The target is a DUF402 domain-containing protein from an unclassified Chloroflexota bacterium: MSLHWSAGDIIVMRGIWRGKLWWACPAYVVRDSAELLALYWPAGTPTHSPIKRPTVQDELDNRIELIDRKWTDNDVLSLNTLGAAFSLEIMWEASTHNLRCWYVHLQEPLRRTRIGFDTMDQMLDIIISPDRSCWSWKDEDEFDEAEAVGVYSHEKANSIRAEADRVIALLNANASPFCDGWEVWNPPLKWTTPGFPDGWEKLPIE

The starting binder is a nanobody, numbered sequentially along its chain: QVQLQESGGGLVQPGGSLRLSCAASGTISNFIIGGWYRQAPGKERELVASIFINGITTYAESVEGRFTISRDNVKNTLYLQMNSLKPEDTAMYYCRDEIDESWGQGTQVTVSS

The site combines target strands, carrying R100, C101, I127, I128, S136 and K138, with loops around D73, T96 and S129 to C134. The nanobody meets it with all three CDR loops and with framework residues Y37 and L47. Every structure and binding outcome here is computed, and none is measured. Substitutions are always in the binder, and each mutant is built on, and compared with, the best design so far.

We begin with I32V in CDR1, where the isoleucine rests against target I127. This mutant is predicted to bind more loosely, and we keep I32. No reliable binding arrangement emerges. Valine is one carbon shorter, so it may fill the space beside I127 less well.

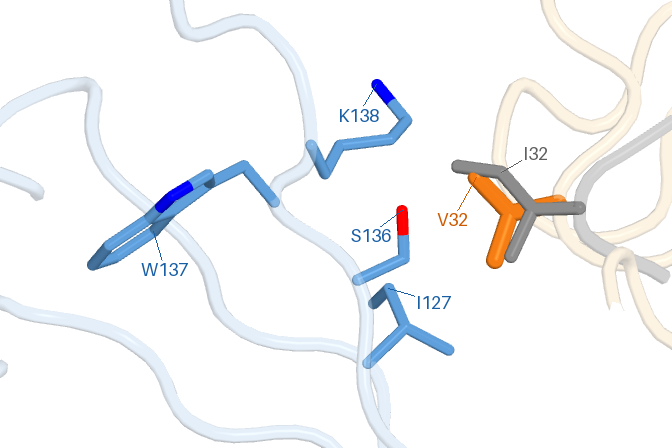
I32V near target I127, S136, W137 and K138, with the old side chain gray, the new one orange and target residues blue. Only one of the repeated predictions is pictured each time, with dashes for its possible hydrogen bonds; some don't hold up in repeat predictions, and the text doesn't count them.

F31I/G34M changes two CDR1 residues that have no consistent contact with the target. The mutant is predicted to bind better and becomes the best design so far. Neither new side chain engages the target, but binder D100 gains a salt bridge to target K138, while binder I33 loses touch with target R100. The benefit may be indirect, through the shape of the loop, and neither substitution can claim it alone.

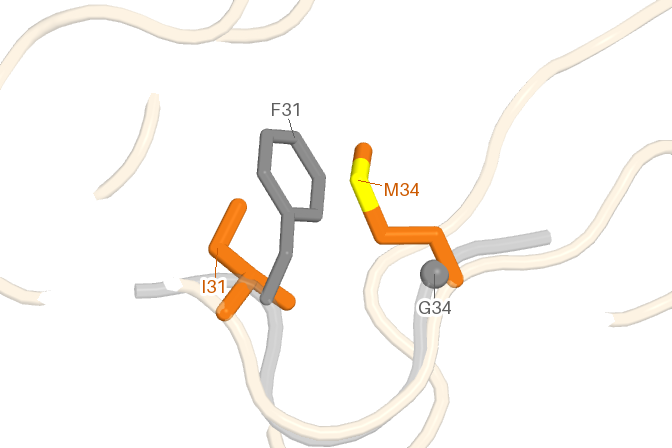
F31I/G34M, with no target residue near enough to draw.

Next is I56K/E98D/E101T. In CDR2, I56 grazes target S129, D131 and S133. In CDR3, E98 forms a salt bridge with target R100, and E101 hydrogen-bonds to target T72, close to the like charge of D73. The mutant loses much of its predicted affinity and is set aside. With no dependable model of the complex and three simultaneous changes, we cannot assign the cause.

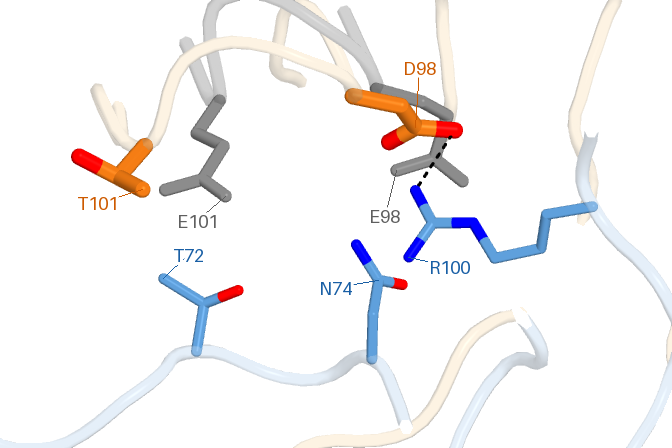
E101T and E98D near target T72, N74 and R100.

Now take E98D alone, shortening the acid that lies against target R100 and pairs with its charge. Going by the prediction, the binder may well bind far more avidly, and we carry D98 forward. Aspartate keeps both the packing and the salt bridge, and binder L47 settles against target T96. The shorter, less flexible acid may hold the arginine at a more favorable distance. The previous mutant's loss therefore probably involved I56K, E101T or both.

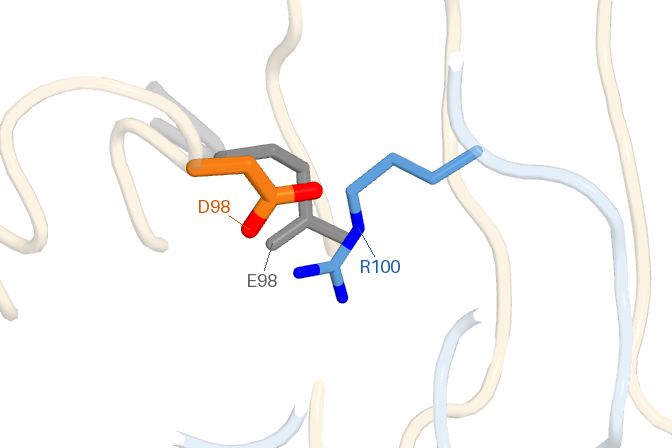
E98D beside target R100.

F52S/Y59G/I99L alters a broad stretch of the interface. In CDR2, F52 lies across target I127, I128, S129, P130 and C134, and Y59 makes a backbone hydrogen bond to target N98. In CDR3, I99 packs against target Y103, I127 and K138. The mutant is expected to hold on far more loosely than the best design so far, so it is discarded. Its placement is uncertain. Losing two aromatic rings and reshaping residue 99 could each contribute.

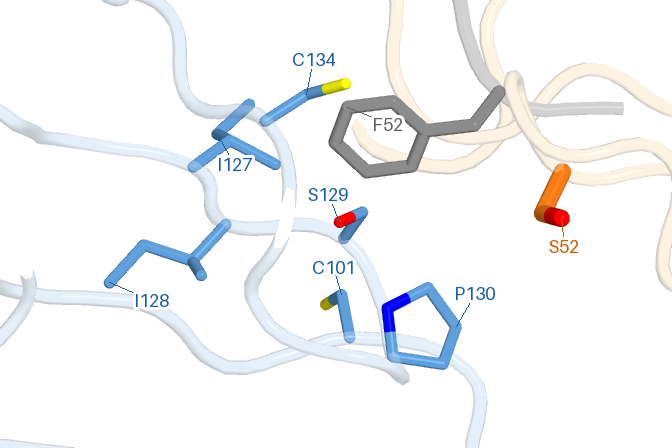
F52S near target C101, I127, I128, S129, P130 and C134.

F52Q/I53N replaces the same phenylalanine along with its neighbor, which only brushes target S136. Predicted binding suffers greatly, and neither substitution stays. The model finds no convincing fit. Two polar amides are plausibly poor substitutes for nonpolar side chains here, though their effects cannot be separated.

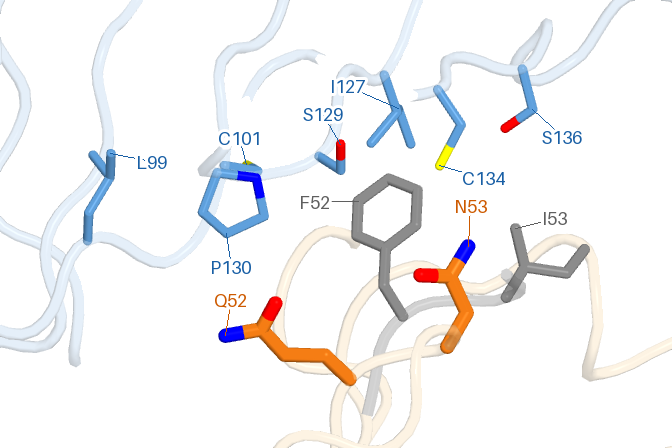
F52Q/I53N near target I127, S129, P130, C134 and S136.

I99Y changes only the isoleucine that sits against target Y103, I127 and K138. The computed binding is far looser, so I99 remains. No trustworthy complex is obtained. A long, rigid ring may simply not fit where a compact branched side chain did.

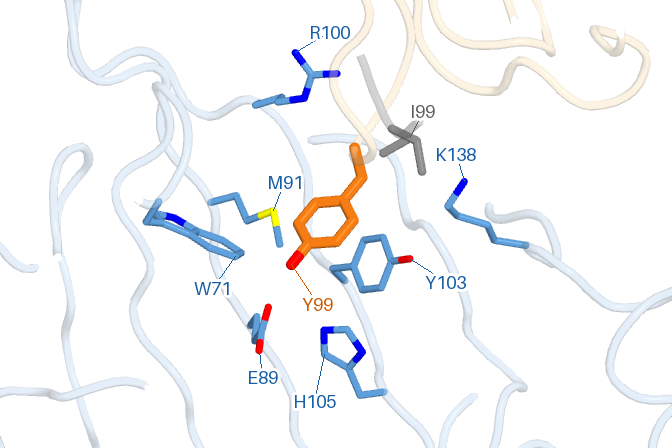
I99Y near target W71, E89, M91, R100, Y103, H105 and K138.

T57A trims a CDR2 residue with no lasting target contact. The prediction is no real gain and no real loss, and we stay with T57. Alanine makes no steady contact either, although binder F52 slips off target P130. A side chain outside the interface presumably has little to lose by shrinking.

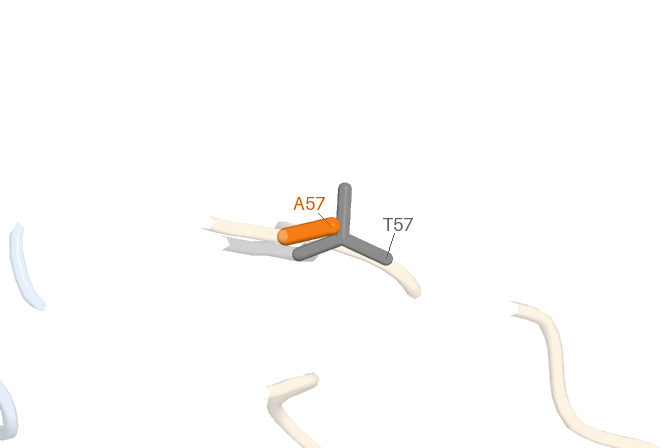
T57A, with no target residue within drawing range.

I32P returns to CDR1, where I32 now touches target I127, S136 and K138. The mutant loses a great deal of predicted affinity and is dropped. Proline still meets I127 but no longer reaches S136 or K138. Its ring folds back onto the backbone, which likely shortens its reach and may constrain the loop.

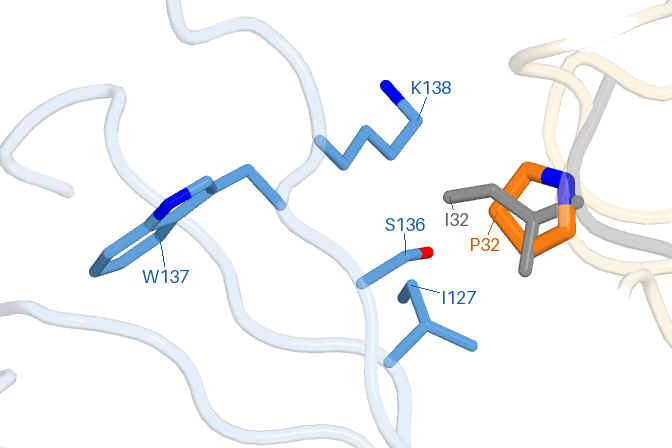
I32P near target I127, S136, W137 and K138.

F52Y adds a hydroxyl to the ring that covers target I127 to P130 and C134. By the computation, the binder may well bind far less avidly, and we keep F52. The mutant has no well-defined position on the target. Perhaps the site leaves no room for the hydroxyl, or buries it without a hydrogen-bonding partner.

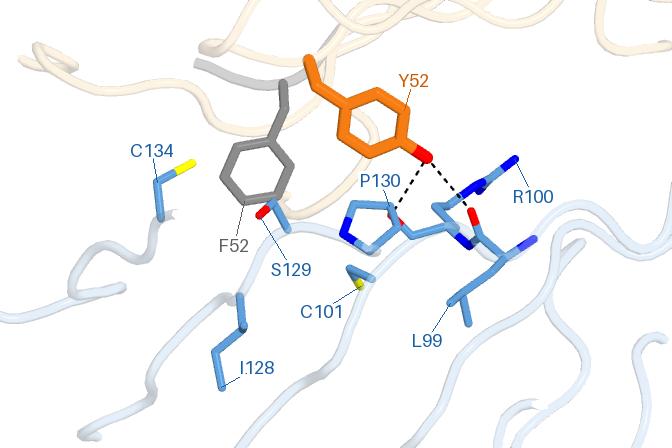
F52Y near target L99, R100, C101, I128, S129, P130 and C134.

F52I puts a branched aliphatic side chain in place of that same ring. The binder is predicted to hold on far more loosely, so F52 again stays. No credible complex results. Hydrophobicity alone seems insufficient, and together with F52Y this suggests that the patch selects for phenylalanine's size and flat shape.

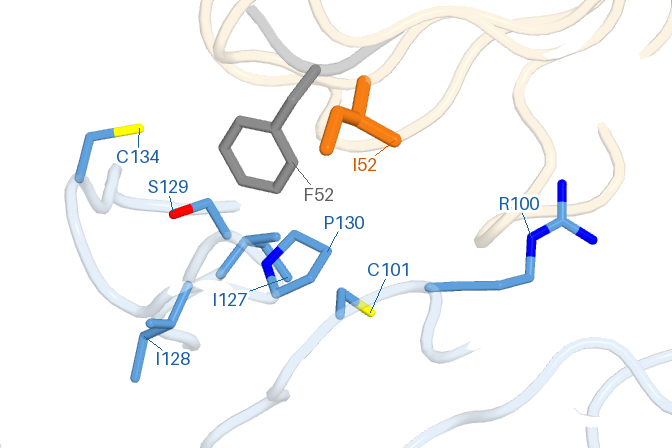
F52I near target R100, C101, I127, I128, S129, P130 and C134.

N54I/R96M/D98L makes three polar positions nonpolar. N54 in CDR2 touches target C134. R96 in CDR3 forms a salt bridge with target D73 while lying near the like charge of R100, and D98 pairs with R100. Modelled binding suffers severely, and the mutant is set aside. Its arrangement is unresolved, but neither salt bridge can form, which may leave both target charges without partners.

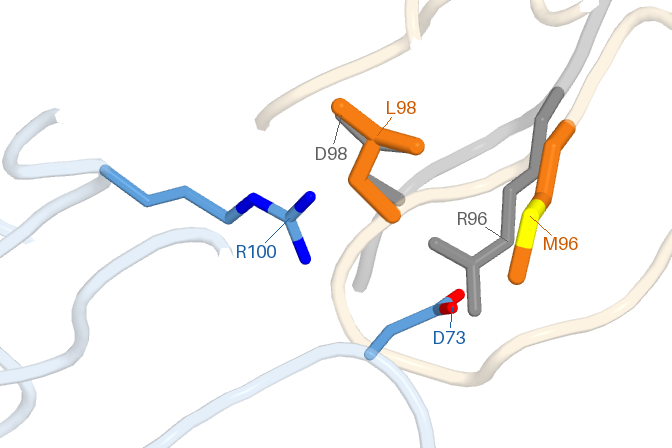
D98L and R96M near target D73 and R100.

I32N/F52L/D100G touches all three CDRs. I32 packs against target I127, S136 and K138, F52 covers the patch around I127 and C134, and D100 forms a salt bridge with K138. Predicted binding is far looser, and nothing is carried forward. The model cannot place this mutant with confidence. Poorer packing at 32 and 52 would fit earlier results, but the lost charge could also matter.

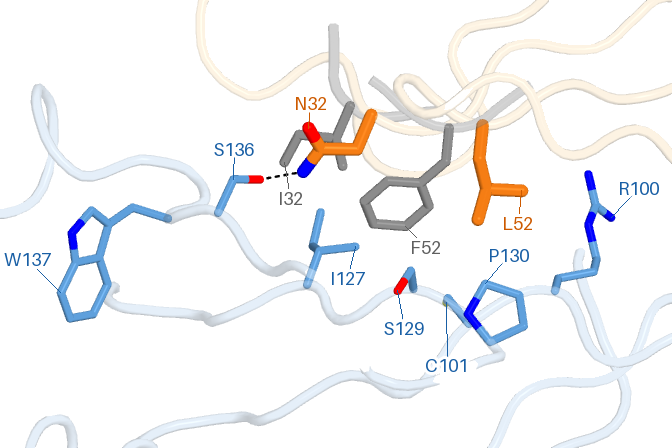
F52L and I32N near target R100, C101, I127, S129, P130, S136 and W137.

I53M/G55N/I56L reworks CDR2. I53 just reaches target S136, G55 has no stable contact, and I56 skims target S129, D131 and S133. The mutant is expected to bind better and becomes the best design so far. M53 now packs against S136 and L56 against P130 and D131, while N55 stays clear of the target. Binder N54 gains a hydrogen bond to target S133, although binder I32 and D100 lose their packing and salt bridge, respectively, with target K138. Methionine and leucine branch less near the backbone than isoleucine and may settle more closely onto the target, but the credit belongs to the set.

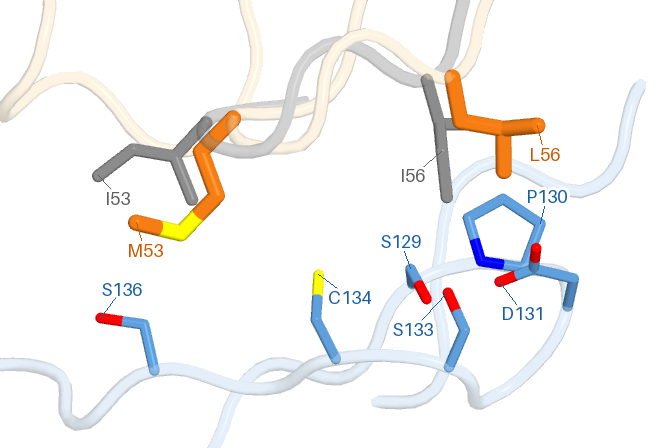
I56L and I53M near target S129, P130, D131, S133, C134 and S136.

In I32V/L56Y, the outgoing I32 touches target I127 and S136, and L56 touches target P130 and D131. The mutant loses much predicted affinity and is discarded. Both new side chains keep the same partners. Binder D100 regains its salt bridge to target K138, while binder L47 loses a backbone hydrogen bond to target S95. These contacts do not explain so large a loss, though I32V was also unfavorable alone.

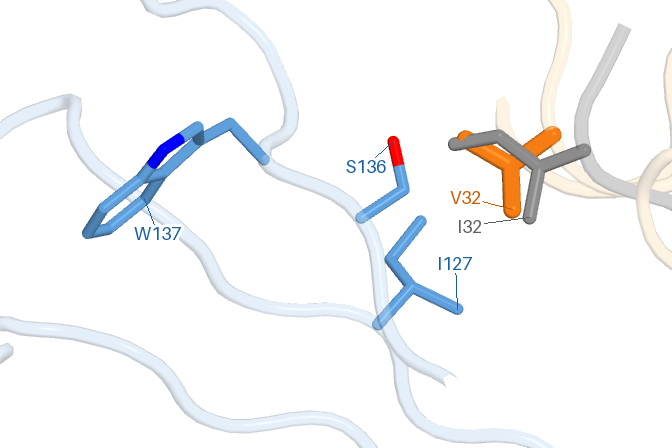
I32V near target I127, S136 and W137.

L56V/D98N/D100G shortens the leucine on target P130 and D131 and removes two acids: D98, paired with target R100, and D100, now only grazing target K138. In the prediction, the binder may well bind far less avidly, so we retain all three residues. No secure binding mode appears. Asparagine has aspartate's shape without its charge, making the lost salt bridge to R100 a reasonable but unproven suspect.

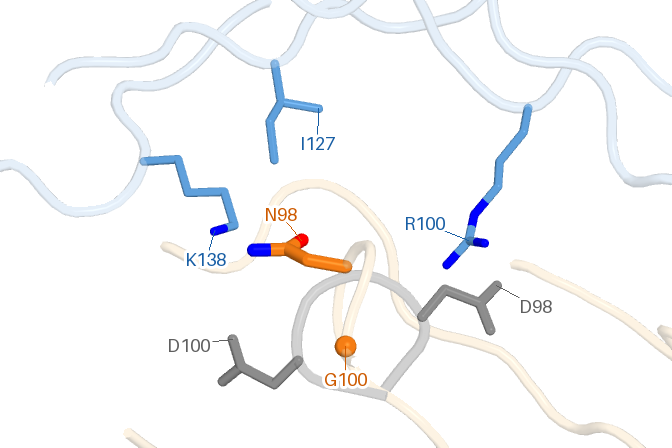
D98N and D100G near target R100, I127 and K138.

F52Q/E101A replaces the ring over target I127 to P130 and C134, and the glutamate hydrogen-bonded to target T72. The binder is computed to hold on far more loosely, and the mutant is dropped. Its position on the target is again unclear. Every mutant lacking F52 has fared badly, so any relief from removing an acid near target D73 could be hidden.

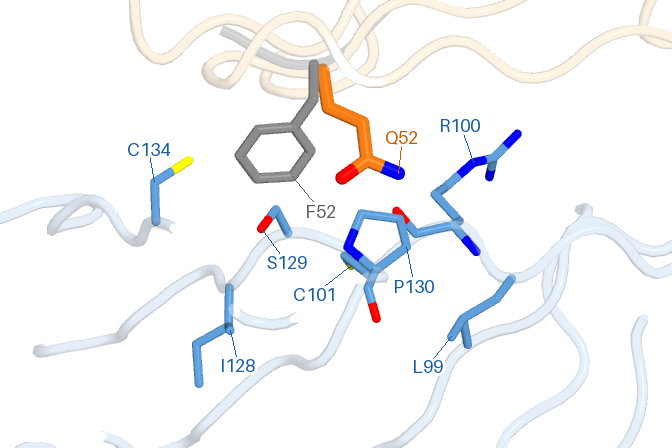
F52Q, laid onto the earlier design's pose, near target L99, R100, C101, I128, S129, P130 and C134.

I32D/R96E puts acids in place of the isoleucine against target I127 and S136 and the arginine paired with target D73. Predicted binding suffers heavily, and neither substitution is kept. There is no reliable structure to inspect. In the previous arrangement, D32 would press a charge against nonpolar I127, and E96 would repel D73, perhaps outweighing any attraction to target R100.

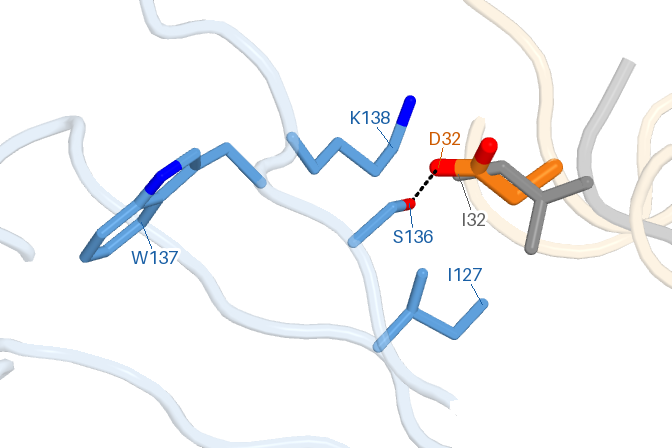
I32D near target I127, S136, W137 and K138.

The best design overall carries F31I/G34M/I53M/G55N/I56L/E98D. It has a confidently modelled interface and is predicted to bind far better than the starting nanobody: QVQLQESGGGLVQPGGSLRLSCAASGTISNIIIMGWYRQAPGKERELVASIFMNNLTTYAESVEGRFTISRDNVKNTLYLQMNSLKPEDTAMYYCRDDIDESWGQGTQVTVSS

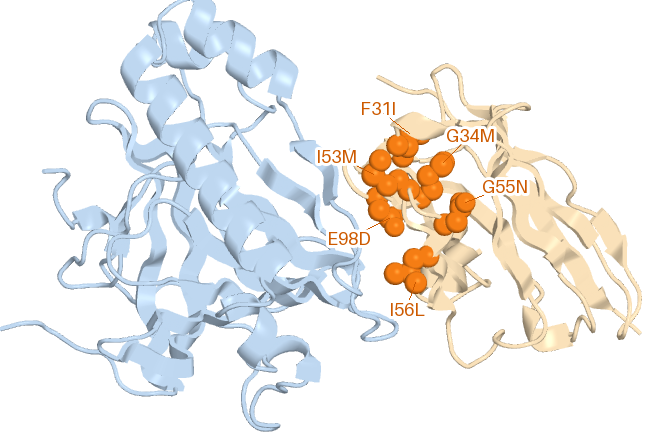
The whole final complex, with the target pale blue, the binder pale orange and the side chains that differ from the start as orange spheres.

For this target, the predictions favor closely fitted nonpolar side chains around target I127: phenylalanine at binder position 52 and isoleucines at 32 and 99. Even the modest changes F52Y and I32V are unfavorable, as are proline at 32 and tyrosine at 99. Beside this core, they favor M53, N55 and L56 as a set, with M53 and L56 on target S136, P130 and D131, and N54 hydrogen-bonded to target S133. In CDR1, they favor I31 and M34 together, apparently for indirect reasons.

The charged part of the site favors a short acid at binder position 98 facing target R100, the only single substitution predicted to help. Binder R96 on target D73 and binder E101 on target T72 are worth preserving, although they were changed only in combinations. The salt bridge between binder D100 and target K138 appears dispensable. Binder I33, Y37, L47 and Y59 complete the interface but were never tested individually. Above all, the predictions advise against reshaping or polarizing the nonpolar core, or removing the charges that face target R100 and D73.